The target is a PadR N-terminal domain-containing transcription regulator from Thermocladium: MESRAFKRFIDKLTKENLWIYIIRTLMEGNKTGYEIVKSIKALGISTSTVNVYMVLYKMEREGLIKSIARNNSKYYENTQMGLTAFNAALTFLGSLANKLGCDFRCGS

The starting design is an 85-residue minibinder: SNKEYNEELIEELEKIIENIPETPEEWHELLMKLVKIVEGDDITPETLSVAIENTEKLLPYLSPEQRKDLEEIIAKLKKKLAEKQ

Modelled complex:
Amino acid sequence: MESRAFKRFIDKLTKENLWIYIIRTLMEGNKTGYEIVKSIKALGISTSTVNVYMVLYKMEREGLIKSIARNNSKYYENTQMGLTAFNAALTFLGSLANKLGCDFRCGS
Amino acid sequence: SNKEYNEELIEELEKIIENIPETPEEWHELLMKLVKIVEGDDITPETLSVAIENTEKLLPYLSPEQRKDLEEIIAKLKKKLAEKQ
């Protein structure tokens, strides 16, 4: 049984910050938008395909990722700005967990 | 220019029914083009109206999953059009 506060917390960390997970999956290699949507849904994050594409559009405009035309397909790759933001987010989450009294290991 | 950009979009949108996506990749590329129209800064009310009209023509040809995605985009296009009027 999950509280409403906990559900809001999960939504804030997943649906409302998909950019983190998009950057993470692109560390595995450049991907098409279709491949990114598949990867996000495989993580169990409940979001629509359209929402993922809206996030991709915004991330590209902000300079966190960029697209590459290849073999009649559009692939995405991380930028240095995106990787820097991703690492800062992970550091912040670790620091926050430690302040809340929890031992934290990156990637656990 | 903004006028030329919107005219090119309108021409592409009016031909959507002639190029029904056949693969998952083609479908996702169409959705991404429509997202750019939903989120774009320089999109005229005319382009939004054309996008709505022509994407609605696709609905009968789509799978239930595709229809759900396109209906979500159509709703966003309609909301954006209302905000510009």
């Amino acid at each position: 049984m999950e509280s409403r506060a906990f559900k809001r917390f999960i939504d804030k960390l997943t649906k409302e910050n998909l950019w983190i997970y998009i950057i993470r999956t692109l560390m595995e290699g450049n991907k098409t938008g279709y491949e990114i949507v598949k990867s996000i849904k495989a993580l169990g994050i409940s979001t629509s395909t359209v929402n993922v594409y809206m996030v991709l559009y915004k991330m590209e405009r902000e300079g966190l990722i960029k697209s590459i035309a290849r073999n009649n397909s559009k692939y995405y790759e991380n930028t240095q700005m995106g990787l820097t933001a991703f690492n800062a987010a992970l550091t912040f989450l670790g620091s926050l967990a430690n302040k809340l009294g929890c031992d934290f290991r990156c990637g656990s | 220019s903004n006028k030329e950009y919107n005219e090119e979009l309108i021409e592409e949108l009016e031909k959507i029914i002639e190029n029904i996506p056949e693969t998952p990749e083609e479908w996702h590329e169409l959705l991404m083009k429509l997202v750019k129209i939903v989120e774009g800064d320089d999109i005229t009310p005319e382009t939004l109206s054309v996008a709505i009209e022509n994407t609605e023509k696709l609905l009968p040809y789509l799978s239930p999953e595709q229809r759900k995605d396109l209906e979500e985009i159509i709703a966003k296009l309609k909301k954006k059009l209302a905000e510009k009027q």

The site is mostly helical. The binder's second helix lies across the target's Y34, Y53, M54 and Y57, while its fourth helix meets the target's S48, V50 and M54. A binder loop residue, D41, forms a salt bridge with target R61.

Every structure and binding outcome here is computed, not measured. Each trial makes a replacement in the parent, meaning the best design so far.

Is the H28V variant expected to bind the target worse than the starting design?

Prediction: Yes, far worse. In the binder's second helix, H28 rests against target Y34 and Y53 and hydrogen-bonds to Y53. Valine has neither the ring nor the polar atoms for this job, which probably explains the loss, although the variant cannot be placed reliably on the target.

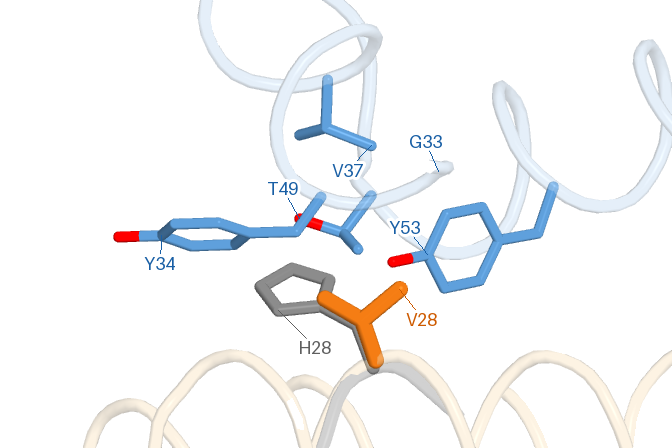
H28V is laid onto the parent's pose near target Y34, V37 and Y53, with the old side chain gray, the new one orange and target residues blue. The close-ups each come from a single predicted structure, whose polar contacts are dashed; some don't hold up in repeat predictions, and the text doesn't count them.

True or false: E72R weakens the modelled binding?

Prediction: True, it becomes much weaker. From the fourth helix, binder E72 hydrogen-bonds to target S48 and lies against V50. Arginine only grazes both, and binder K76 also loses touch with target V50. A carboxylate can accept a hydrogen bond from the serine hydroxyl, a role the longer, positive arginine is poorly suited to fill.

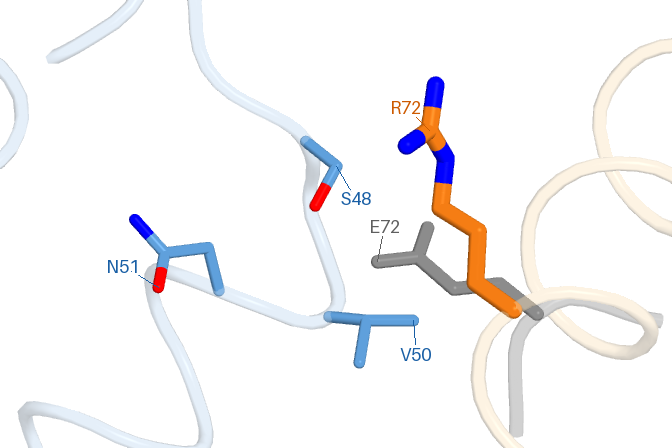
E72R is shown beside target S48, V50 and N51.

Would we expect better or worse binding after V35K?

Prediction: Worse, by a wide margin. Binder V35, in the second helix, nestles against target Y53 and M54. With lysine there, no dependable bound arrangement emerges. A long, charged side chain is presumably hard to accommodate in this hydrophobic spot.

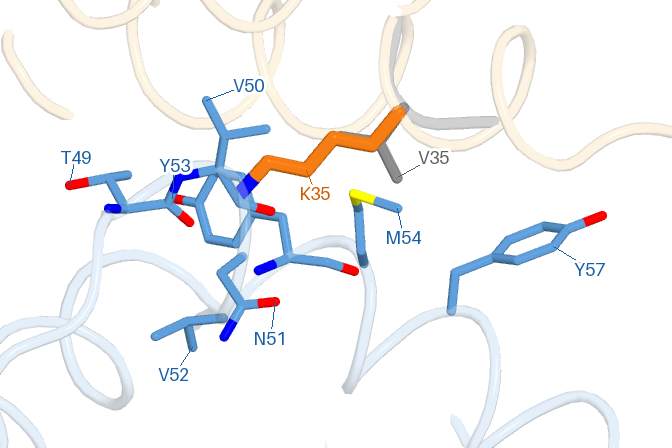
V35K is laid onto the parent's pose among target V50, Y53, M54 and Y57.

Is it correct to say that the M32E variant outperforms the parent in computed binding?

Prediction: Correct; it outperforms the parent. Binder M32, in the second helix, touches target Y53, L56 and Y57. Glutamate keeps Y53 but trades the others for the target's strand residues, making a salt bridge with K74 and a hydrogen bond to Y76. Binder H28 also gains contact with target V37. The new interactions appear to outweigh the lost nonpolar packing, and M32E is carried forward.

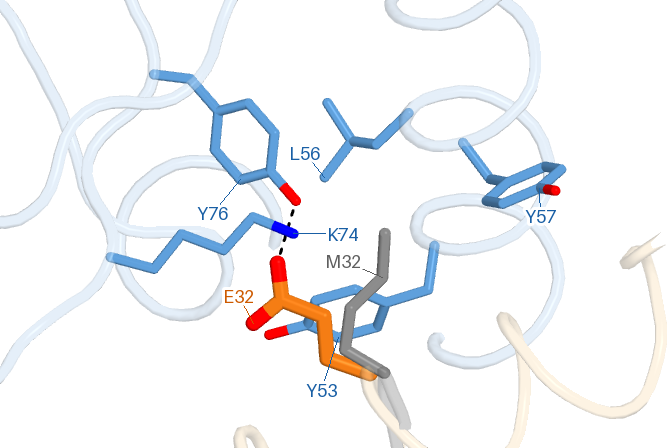
M32E is shown with target Y53, L56, Y57, K74 and Y76.

Is the V35W variant predicted to bind worse than this new parent?

Prediction: Yes, far worse. Valine's fit against target Y53 and M54 gives way to a complex too uncertain to interpret. Tryptophan is hydrophobic, yet it fares badly just as lysine does. Both are much larger than valine, which suggests that room is limited here.

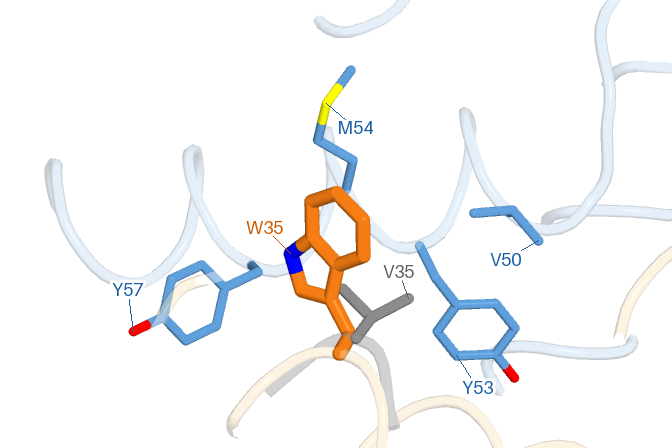
V35W is shown among target V50, Y53, M54 and Y57.

True or false: D69E makes the design a weaker binder in the computed comparison?

Prediction: False; its binding barely shifts. Binder D69, in the fourth helix, only brushes target T49 and V50. Glutamate, one carbon longer, reaches T49 with a hydrogen bond, while binder L31 loses its contact with target Y53. The changes may cancel, or the new bond may be worth little. The parent keeps D69.

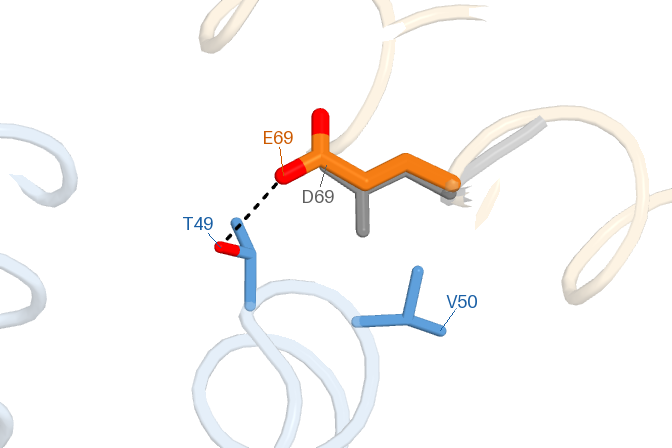
D69E is shown beside target T49 and V50.

Would the modelled binding be better or worse after E72D?

Prediction: Worse. Aspartate preserves the charge but loses the hydrogen bond to target S48 and scarcely reaches V50. Binder D69 now leans on target V50, and binder L31 leaves target Y53. Taken with the arginine trial, this suggests that position 72 needs a hydrogen-bond acceptor with enough reach.

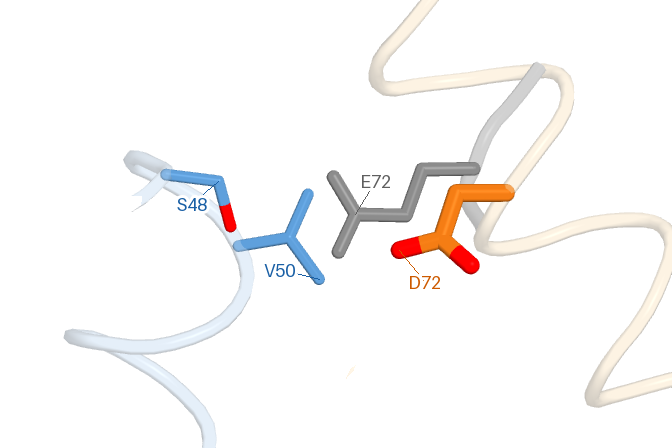
E72D is shown beside target S48 and V50.

Is it correct to expect the E39Q variant to outperform the parent?

Prediction: Incorrect; performance is on par. Binder E39, in the second helix, lies against target M54 and Y57. Glutamine keeps these, adds target K58 and hydrogen-bonds to the backbone of M54, which binder V38 now touches too. The extra contacts bring no clear advantage, and the replacement is not kept.

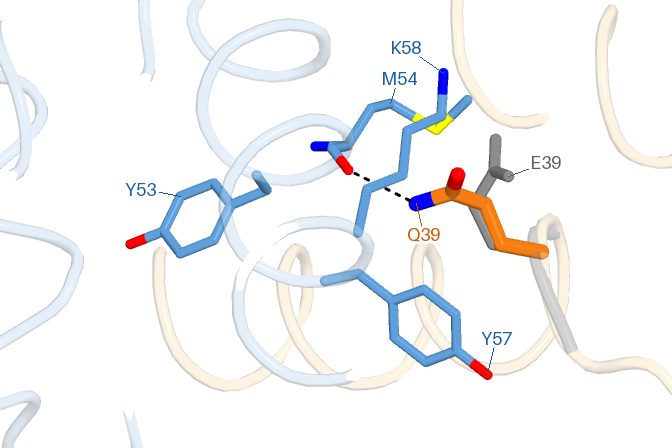
E39Q is shown with target M54, Y57 and K58.

Is the E25D variant expected to bind the target worse?

Prediction: Yes, worse. Early in the second helix, binder E25 rests on target Y34. The shorter aspartate only skims Y34 and the target's S73. Binder V35 picks up target Y57, but that apparently does not make up for the reduced contact with the Y34 ring.

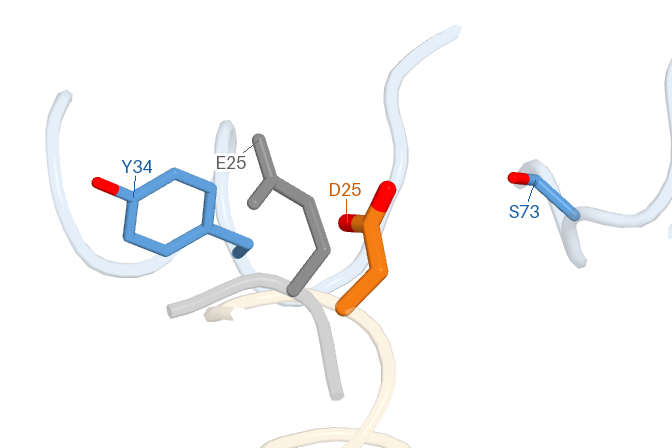
E25D is shown near target Y34 and S73.

True or false: I73V lowers the predicted affinity?

Prediction: False; it hardly moves. Binder I73, in the fourth helix, meets target V50, and so does valine, although binder L31 slips away from target Y53. Isoleucine's extra carbon seems dispensable, but with nothing gained the parent stands.

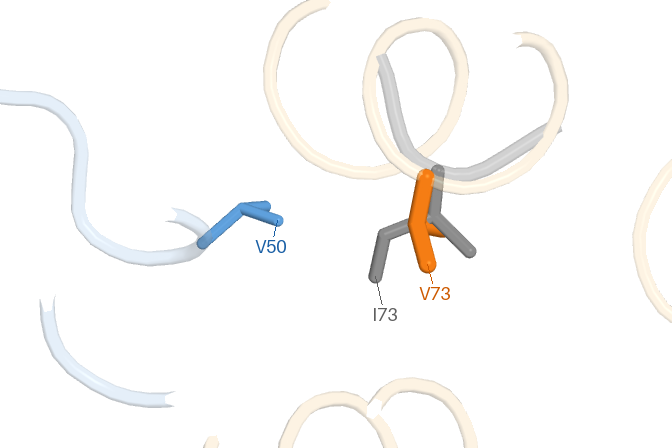
I73V is shown against target V50.

Would we expect the binder to do better or worse after K76I?

Prediction: Neither, binding should be similar. In the parent, K76 reaches from the fourth helix to target M54, which isoleucine only just meets. Neither that contact nor the positive charge appears decisive. K76 stays.

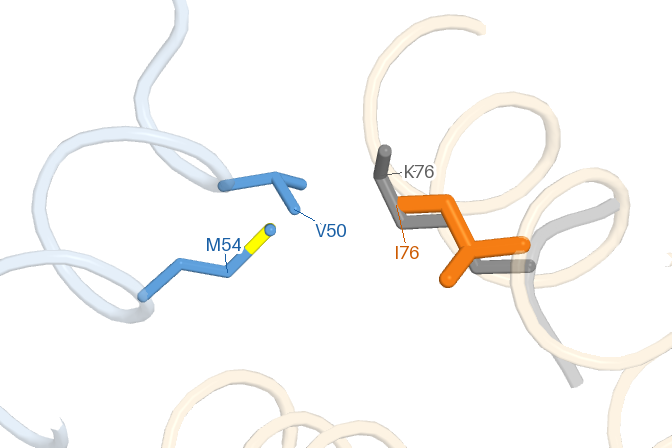
K76I is shown near target V50 and M54.

Is it correct to say that the E39Y variant beats the parent in modelled binding?

Prediction: Incorrect; the two are about level. Tyrosine touches target M54 and Y57, as glutamate does. Elsewhere, binder K76 loses target M54, and binder K36 comes near the like charge of target K74. An aromatic ring offers no evident net benefit, and the parent is unchanged.

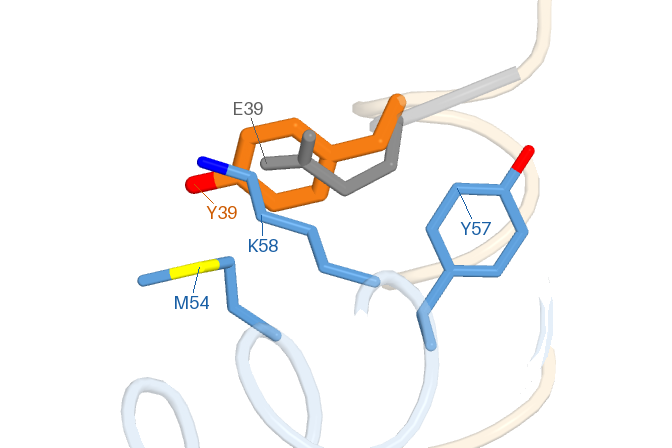
E39Y is shown with target M54, Y57 and K58.

Is the L31M variant predicted to bind the target worse?

Prediction: Yes, far worse. Leucine and methionine both contact target Y53 from the second helix. Binder E25 loses target Y34, while binder V35 and D69 gain target Y57 and T49, respectively. These contacts do not explain so large a drop. Perhaps the branched leucine helps hold the binder's own helices in position.

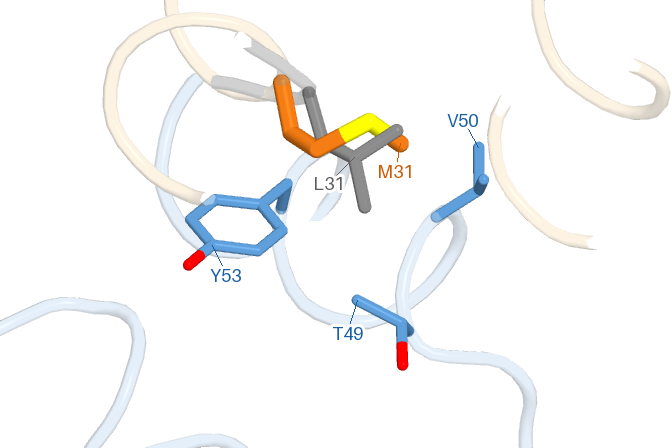
L31M is shown near target T49, V50 and Y53.

True or false: P24I weakens the computed binding?

Prediction: True, it becomes weaker. Binder P24 sits against target Y34, and isoleucine does too, but neighbouring binder E25 loses its hold on that ring. Proline restricts the backbone and often suits the beginning of a helix, so it may help orient this end of the second helix.

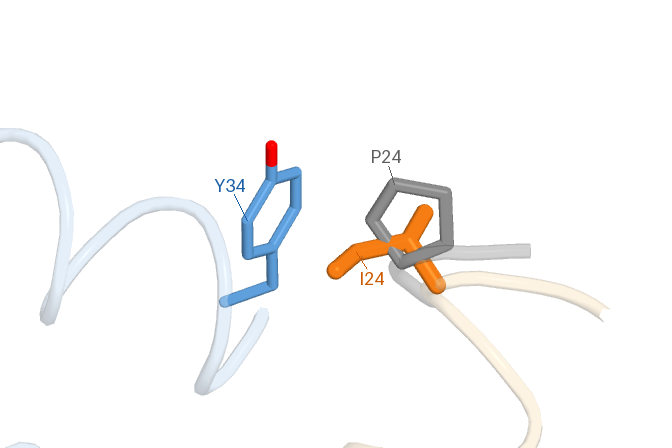
P24I is shown against target Y34.

Would the predicted binding be better or worse after E25F?

Prediction: Worse. Phenylalanine settles against target S73 instead of Y34, and binder L31 loses target Y53. Both a smaller acid and a larger aromatic at position 25 give up packing against Y34, which points to that contact as worth preserving.

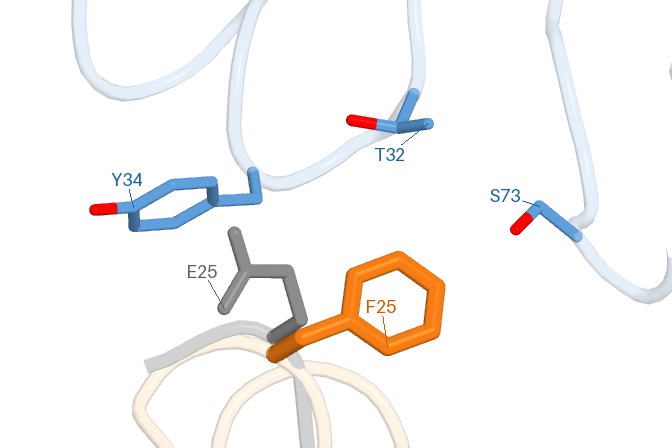
E25F is shown with target T32, Y34 and S73.

Is it correct to expect the E39L variant to outperform the parent in binding?

Prediction: Correct; it comes out ahead. Leucine keeps glutamate's contacts with target M54 and Y57 and adds K58. Its branched hydrocarbon plausibly suits a surface made of methionine, a tyrosine ring and the nonpolar stem of lysine. Glutamine also reaches K58, and both it and tyrosine remove the charge without benefit, so the gain probably takes shape and hydrophobicity together. E39L joins M32E in the parent.

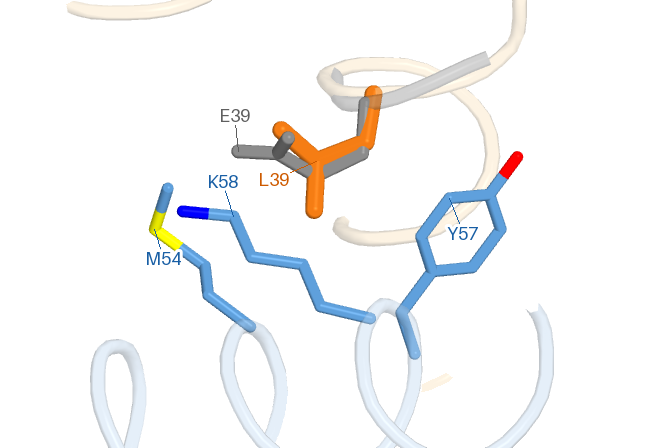
E39L is shown with target M54, Y57 and K58.

In this new parent, is I73V expected to make binding worse?

Prediction: No, the two should bind about equally. Valine again preserves the contact with target V50, though this time binder E32 no longer packs against target Y76. The smaller side chain is tolerated in both backgrounds, and the parent retains I73.

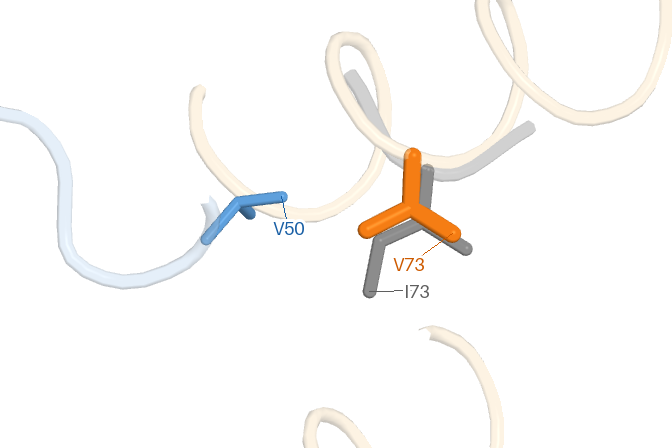
I73V is shown beside target V50.

True or false: K33M reduces the modelled affinity?

Prediction: True, binding weakens. Neither lysine nor methionine at this second-helix position makes a lasting contact with the target, so direct contacts cannot account for the result. Adjacent binder E32 loses its packing against target Y76, but that also happens in the previous trial at no clear cost. An indirect effect on the binder's helix or surface charge is possible.

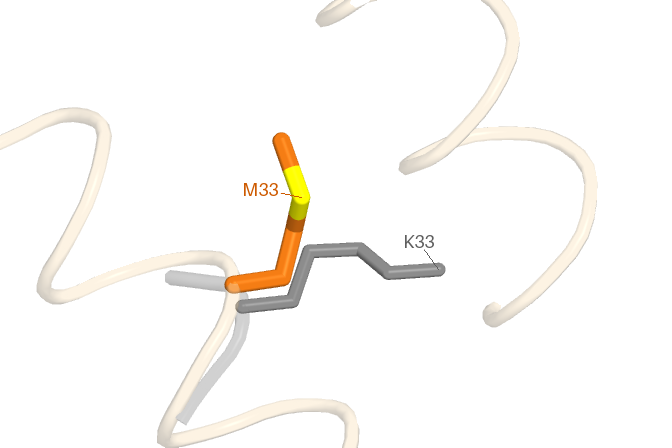
K33M is shown with no target residue close enough to be drawn.

Would we predict better or worse binding after E32R?

Prediction: Neither, it should be much the same. Arginine keeps the contact with target Y53 but gives up the salt bridge to K74 and the hydrogen bond to Y76. It lies against K74 despite their like charges. The earlier gain from M32E is therefore hard to credit to the salt bridge alone. A long side chain with a polar tip may be what suits this position. E32 stays.

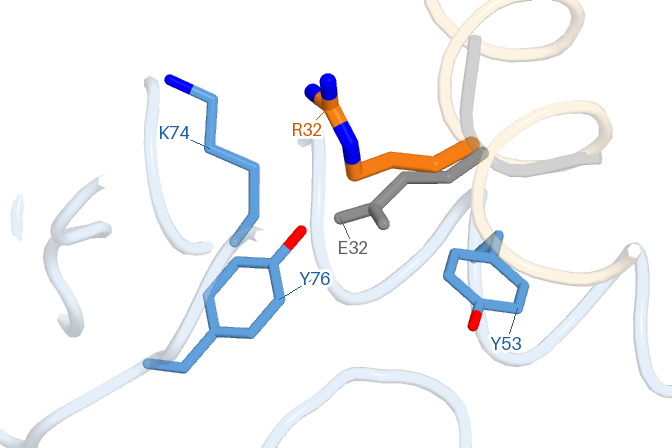
E32R is shown with target Y53, K74 and Y76.

The best design overall is M32E+E39L, predicted to bind far better than the start, with a confidently modelled interface: SNKEYNEELIEELEKIIENIPETPEEWHELLEKLVKIVLGDDITPETLSVAIENTEKLLPYLSPEQRKDLEEIIAKLKKKLAEKQ

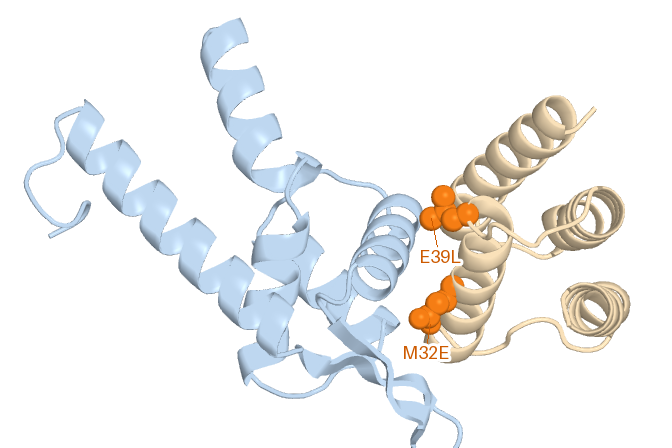
The final complex shows the target in pale blue and the binder in pale orange, with the M32E+E39L side chains as orange spheres.

What, then, does this target want from a binder? The predictions favor a helix laid across its tyrosines and M54, with binder H28 hydrogen-bonding to target Y53 and a small hydrophobic residue, V35, against Y53 and M54. At binder position 39 they favor leucine over the polar or aromatic alternatives tried. At position 32 they favor glutamate over methionine, with arginine doing about as well. Binder P24 and E25 are best left against target Y34, and E72 appears to supply the reach and chemistry for target S48.

The predictions tolerate the replacements tried at binder positions 69, 73 and 76. They disfavor bulk at 35, loss of the histidine at 28, and shortening or reversing the charge at 72. They also favor keeping binder L31 and K33, whose importance is not evident from their contacts with the target.